The chemical problem here is to cover an exposed aromatic patch while satisfying the charged and polar side chains around it. The target is a response regulatory domain-containing protein from Pseudomonadota, and the binder is an 89-residue minibinder. All structures are predicted, and every verdict on binding comes from scoring their interfaces, with nothing measured.

Target sequence: MVRNILLIDDSRTELLHMCKFLWRSGYRVRTAQNADEAMQELGKLLPDLILMDVVMPGTNGFSLTRNLARHPQYGKVPVFICSSKNLESDRAWGLRQGALDYFTKPVDTQLLLARIQSLA

Starting binder: GPSFLRSFDREEIETDPATLRRAKRLLRRVFEEYLDEVGASPAIRKTIDSVVSNLEEDDDPFSADELEEIWDDGVALVRRLQREEAAAQ

Computed backbone of the complex, before any changes:
Amino acid sequence: MVRNILLIDDSRTELLHMCKFLWRSGYRVRTAQNADEAMQELGKLLPDLILMDVVMPGTNGFSLTRNLARHPQYGKVPVFICSSKNLESDRAWGLRQGALDYFTKPVDTQLLLARIQSLA
Amino acid sequence: GPSFLRSFDREEIETDPATLRRAKRLLRRVFEEYLDEVGASPAIRKTIDSVVSNLEEDDDPFSADELEEIWDDGVALVRRLQREEAAAQ
């Protein structure tokens, strides 16, 4: 059962929007704007789910997803990618890196919520 | 087609970034040659360009097996998309 979510996105506006939605849906949300902040937050408390943006200055979210999936501790945490990259091949690439699911922006928040709730 | 990586030291692909970059460049070239051979549409070329670009933008290590899987998956994707385009005619 998902309770704690780490949201990784360099956009303050996107973070605020998604954070408010998830908080009102009953989740505890932490945010990170880059890989360094994400690693700091992961070191403090392991989340039940990561929501990962792809396009961030200085951080490739696909690469970060792959690094997390290979990590001996953090590789257990499911990752959903939320990205403006919307080709079928972008989705396939994200899943290949180890993401459990892929949502194109603008994220359908009801579909996202249903998918989060489907996680045991 | 035959493994595009047959001239590479397979362990070196994963452990040496320069070797990995050379392998990625070769993968792009063999995809482009394949797309020419099968007469791929611009839409299909754009899809394969996205696959290769995502790989080229990723600085992490990849094994020879992973690059070969990317090749196999790309070929399967091209074949599927060509069938879909033919069915839509």

At the start, binder N54 and L55 on helix 3, F62 in the following loop and I70 on helix 4 surround target W93. Binder E66, E69 and D73 pair with target arginines, and binder R80 with target E88. Each step mutates the reference, meaning the best design so far, and is compared with it.

Step 1 is P61D, and predicted affinity is essentially unchanged. This loop proline hydrogen-bonds to target R66 through its backbone, and aspartate does the same. A main-chain bond can survive a change of side chain, and the added charge brings no evident benefit. The start remains the reference.

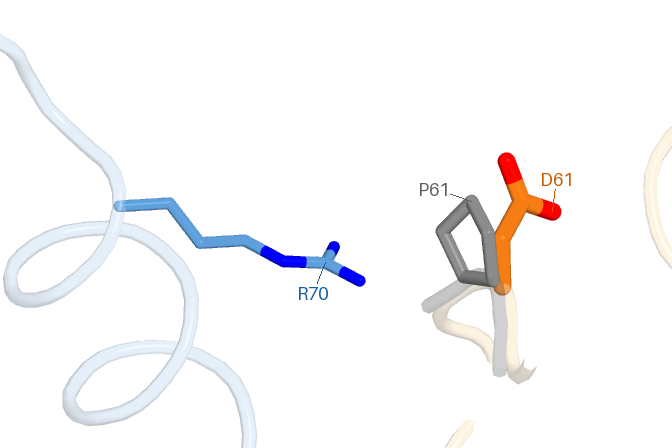
P61D is shown near target R70, with the old side chain in gray, the new one in orange and the target in blue. Here and below, any dashes link polar atoms that lie close in one sampled model; only those that persist from model to model count as bonds in the text.

Step 2, E69Y, scores below the reference. The helix 4 glutamate forms a salt bridge with target R96, which neutral tyrosine cannot reproduce. Losing that pair is a plausible cause, although the variant has no reliable bound model to check.

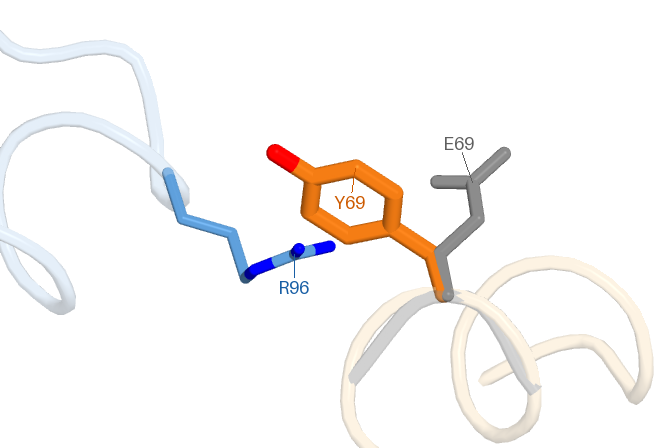
E69Y appears beside target R96, with the variant laid onto the reference pose.

Step 3 combines S50Y/L55W/R80H, and predicted affinity is far lower. In the reference, S50 hydrogen-bonds to target S89 and D90, L55 rests against target W93, and R80 pairs with target E88. The variant cannot be placed confidently. Two bulky rings may crowd the helix 3 face, but the three effects cannot be separated.

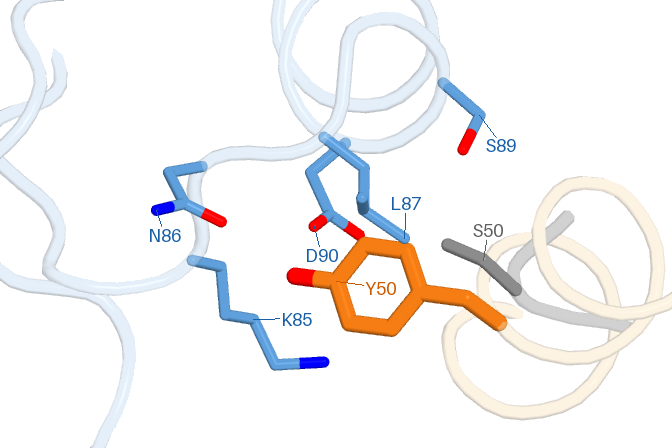
S50Y is overlaid on the reference pose near target K85, L87, S89 and D90.

In step 4, N54D alone scores far below the reference. The asparagine lies against target F62 and W93 and hydrogen-bonds to target K85 and D90. Aspartate has nearly the same shape, yet yields no dependable pose. It probably suffers from losing the amide donor and bringing a negative charge up to target D90.

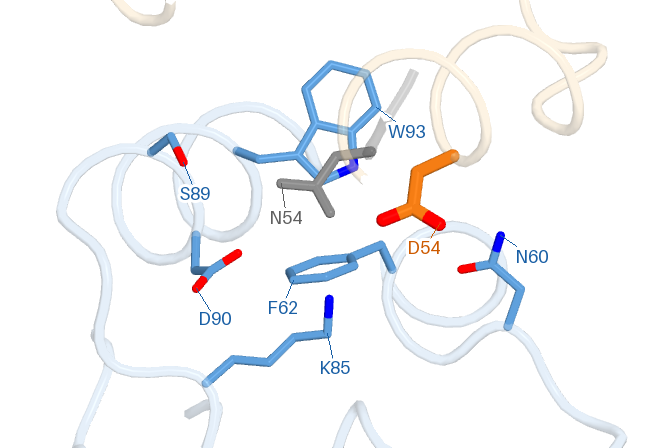
N54D is shown among target F62, K85, D90 and W93.

With L55E in step 5, predicted affinity is much lower. Leucine offers target W93 a nonpolar surface, whereas glutamate would put a carboxylate there, and stripping water from a charge is costly. That is an inference, since the binder's placement becomes uncertain.

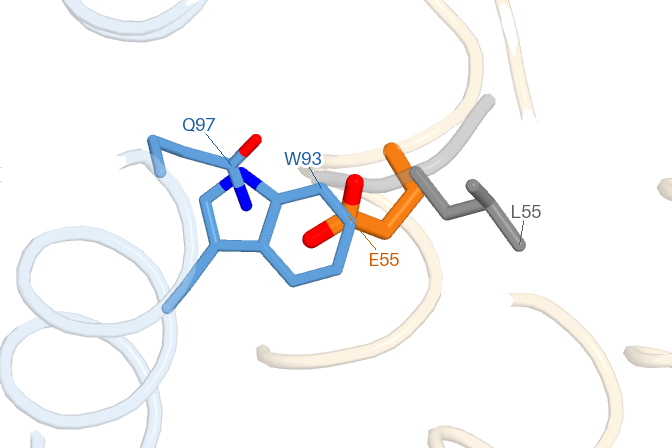
L55E is superimposed on the reference pose beside target W93 and Q97.

Step 6, I70S, also scores far below the reference. From helix 4, isoleucine touches both W93 and R96 of the target. No trustworthy complex emerges with serine, which is probably too small and polar to fill that space.

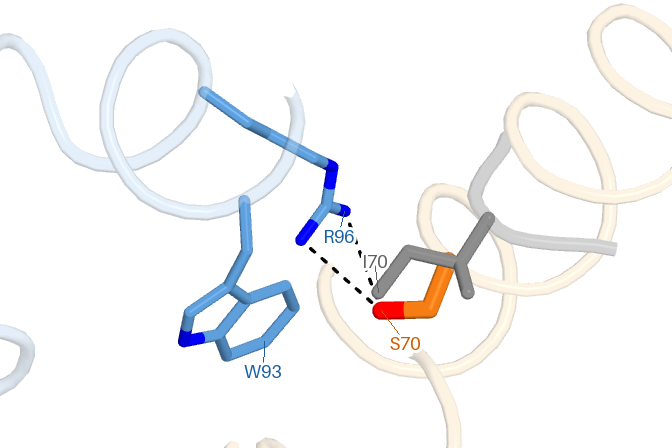
I70S is shown with target W93 and R96.

Step 7 makes L55F/D58L/D73S, and predicted affinity falls sharply. The original residues contact target W93, S63 and R96 respectively, and their replacements have no reliable pose. The set removes two acids and changes the shape presented to the tryptophan, so no single mutation can be blamed.

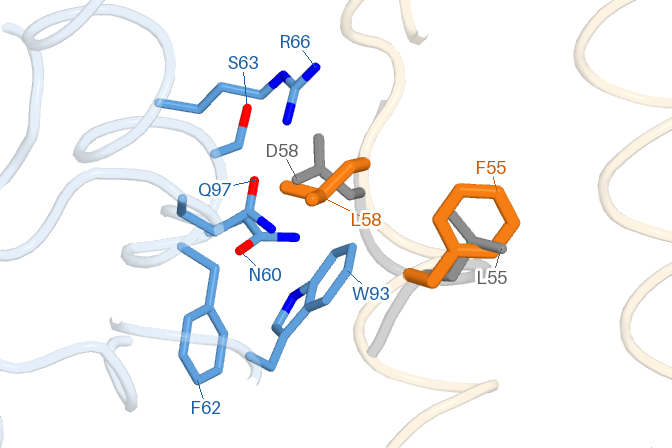
D58L and L55F appear with target residues including F62, S63, R66 and W93.

Step 8, D73N, scores about level with the reference and is not kept. The salt bridge to target R96 disappears, and asparagine finds no lasting partner. Binder D60 gains a bridge to target R66, while binder N54, D58 and P61 lose contacts with target F62, S63 and R66 respectively. The charge at 73 looks dispensable, perhaps because E69 also pairs with that arginine.

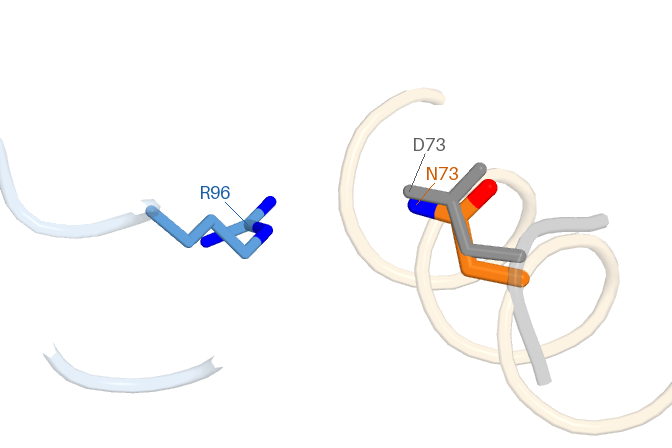
D73N is shown next to target R96.

For S50E/D60Y/P61I in step 9, predicted affinity is far lower. Glutamate replaces a serine that bonds to target D90, tyrosine replaces a loop aspartate that bonds to target S63 and N67, and the loop loses its proline. Charge repulsion or an altered loop could be responsible, but the model is too uncertain to say.

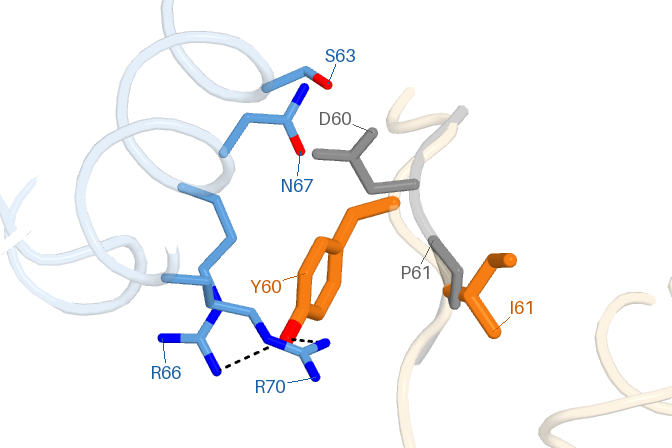
D60Y and P61I are shown with target S63, R66, N67 and R70.

Step 10, D16N/S50R/D58N, scores far below the reference. Binder D16 has no regular target contact, while D58 lies against target S63. Arginine at 50 might seem a natural partner for target D90, but no convincing pose results. Every larger residue tried at 50 accompanies a large loss, hinting at limited room, though always alongside other mutations.

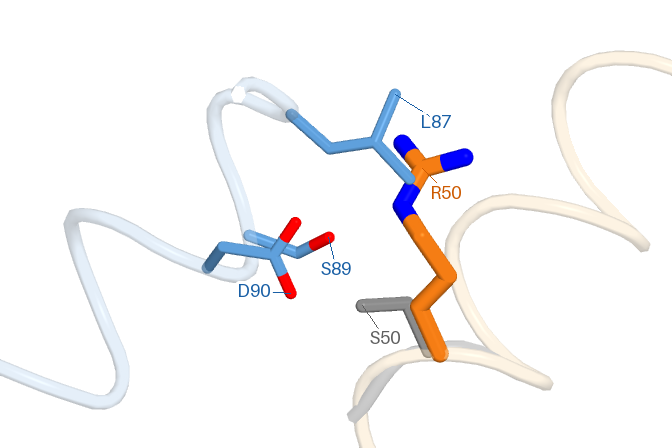
S50R is laid onto the reference pose near target L87, S89 and D90.

Step 11 is V51L, and predicted affinity is far higher. On helix 3, valine only grazes target S89 and W93, whereas leucine reaches far enough to pack against the tryptophan. Better nonpolar coverage apparently outweighs two lost hydrogen bonds, from binder S50 to target S89 and from binder N54 to target K85. Leucine's greater preference for helices may also help. This variant becomes the reference.

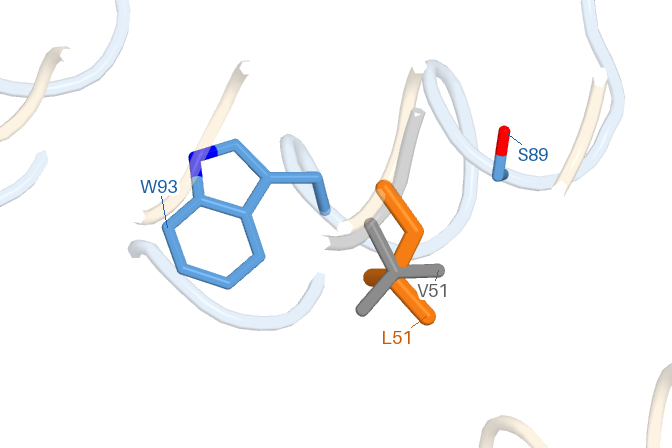
V51L is shown beside target S89 and W93.

In step 12, P61Q scores below the new reference. Proline now only brushes target R66, and glutamine restores the backbone hydrogen bond. Binder D60 also gains a salt bridge to target R70, while binder E57 loses its backbone bond to target N60. These contacts do not readily explain the decline, and proline stays.

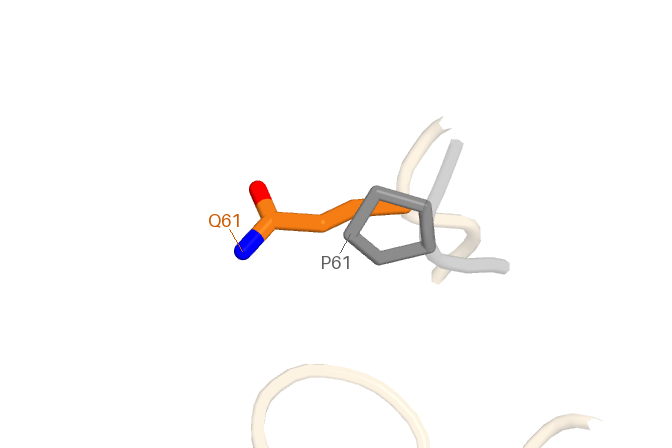
P61Q is shown with no target residue close enough to draw.

Step 13 makes N54Y, and predicted affinity is higher. Tyrosine keeps the packing against target F62 and W93 and the hydrogen bond to target D90, and also lies against that aspartate. A ring carrying a donor seems well suited to this mixed surface. Elsewhere, binder P61, E69 and L81 gain contacts with target R70, R96 and E88, while binder K46, T47 and S50 lose contacts with target L87, S89 and D90. N54Y is carried forward with V51L.

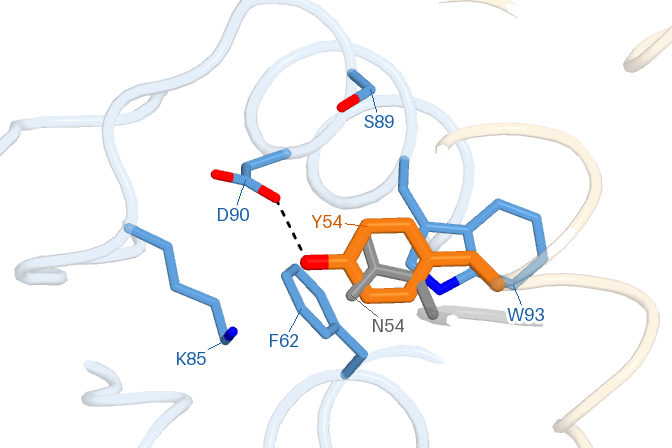
N54Y sits among target F62, K85, S89, D90 and W93.

Step 14, L51T/E66D/E69D, scores far below the reference. Threonine replaces the leucine on target W93, and the acids paired with target R70 and R96 each become one carbon shorter. Lost reach is a reasonable guess at all three positions, but there is no secure pose to confirm it.

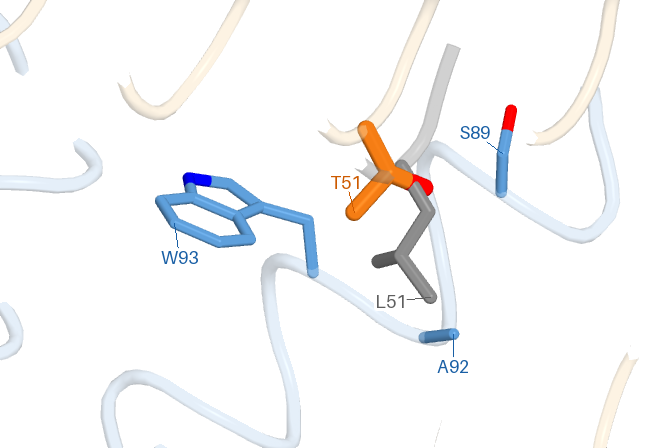
L51T is shown with target S89, A92 and W93.

With L51I/Y54W/I70L in step 15, predicted affinity is much lower. All three original residues touch target W93, and the variant cannot be positioned reliably. Each swap preserves aliphatic or aromatic character, which suggests that branching and size matter around this ring, without revealing which mutation does the harm.

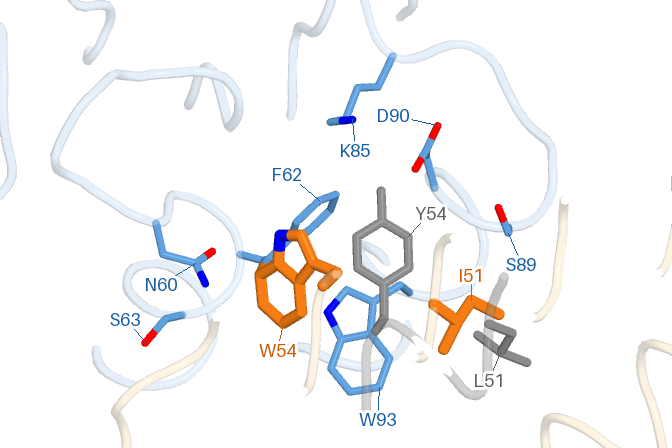
Y54W and L51I appear with target residues including F62, K85, D90 and W93.

Step 16, T47N/Y54H/F62Y, scores above the reference. On helix 3, T47 simply rests against target S89, whereas asparagine adds hydrogen bonds to that serine and to the backbone of target E88 and S89. H54 keeps the bond to target D90 and the packing with target F62 and W93, and leans on target K85 in place of D90. Binder Y62 covers target R66 and W93 as phenylalanine does.

Binder K46 and S50 also regain their contacts with target L87 and D90. Binder D60 trades its contacts with target R66 for a hydrogen bond to target N67, and P61 loses its bond to target R70. The bonds from N47 are an attractive explanation, but the gain belongs to the set, and all three mutations join the reference.

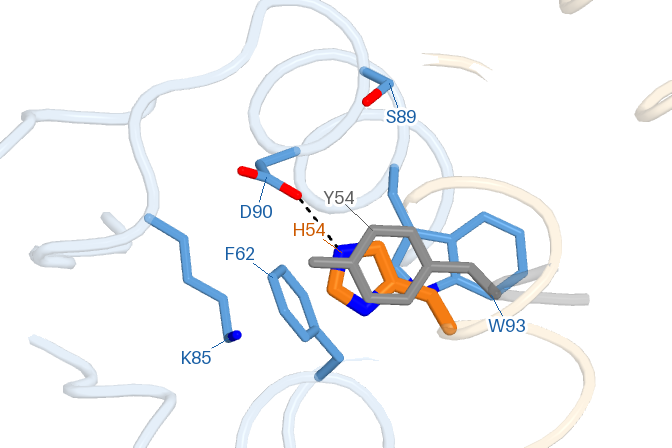
Y54H is shown among target F62, K85, S89, D90 and W93.

Step 17 is Y62D/E69Q/D73A, and predicted affinity is lower. Aspartate at 62 gives up the ring's packing against target R66 and W93. Both salt bridges to target R96 go, with Q69 making a hydrogen bond and A73 no persistent contact. Binder D58 gains contact with target W93 and D60 switches from target N67 to R70, while binder P61 and L81 lose contacts with target R66 and E88. Lost packing and lost charge pairing may both contribute.

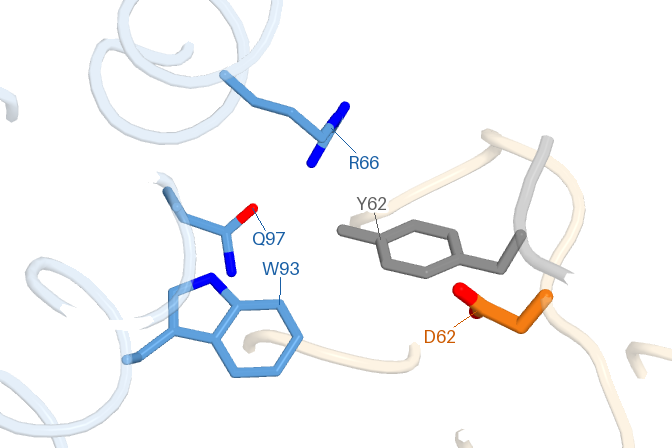
Y62D is shown near target R66, W93 and Q97.

In step 18, R80S leaves predicted affinity about the same. The helix 4 arginine forms a salt bridge with target E88, and serine makes no stable contact in its place. The pair seems to add little, as is common where water competes for both charges. The reference keeps R80.

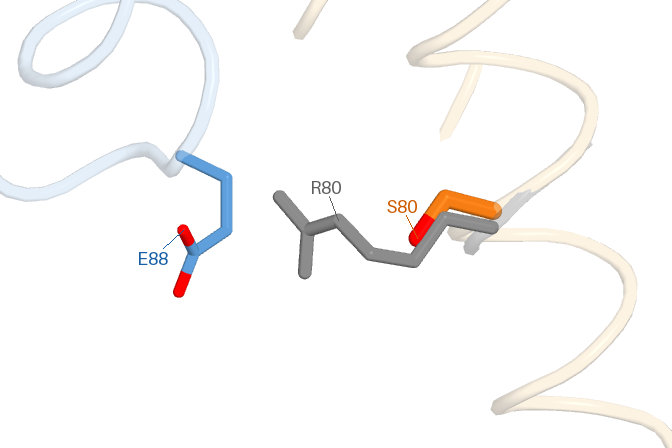
R80S is shown with target E88.

The best design overall is the one from step 16, which carries T47N/V51L/N54H/F62Y relative to the start. Its predicted affinity is far higher than the starting design's, and its interface is modelled with confidence.

Final binder: GPSFLRSFDREEIETDPATLRRAKRLLRRVFEEYLDEVGASPAIRKNIDSLVSHLEEDDDPYSADELEEIWDDGVALVRRLQREEAAAQ

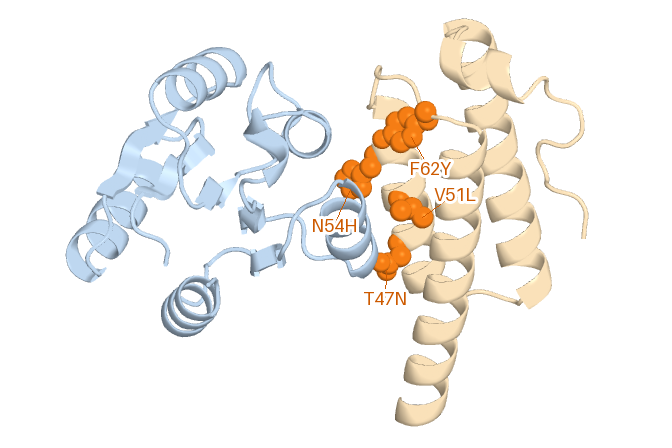
The whole final complex shows the target in pale blue, the binder in pale orange and the side chains that differ from the start as orange spheres.

Above all, the predictions favor a closely fitted shell around target W93, built from binder L51, H54, L55, Y62 and I70. Single mutations support leucine over valine at 51 and nonpolar side chains at 55 and 70. At 54 they favor a residue that can both pack and donate a hydrogen bond to target D90: tyrosine improves on asparagine, and histidine serves in the best combination. A ring at binder position 62 also appears useful, on evidence from combined mutations only.

Around that core, the favored design uses compact polar residues, N47 and S50, against target E88 to D90, and glutamates at 66 and 69 against the target arginines. The charges at 73 and 80 can each be removed with little predicted effect. The models argue against an acid at 54 or 55, serine at 70 and tyrosine at 69. More tentatively, they disfavor larger residues at 50 and reshaping several side chains around the tryptophan at once.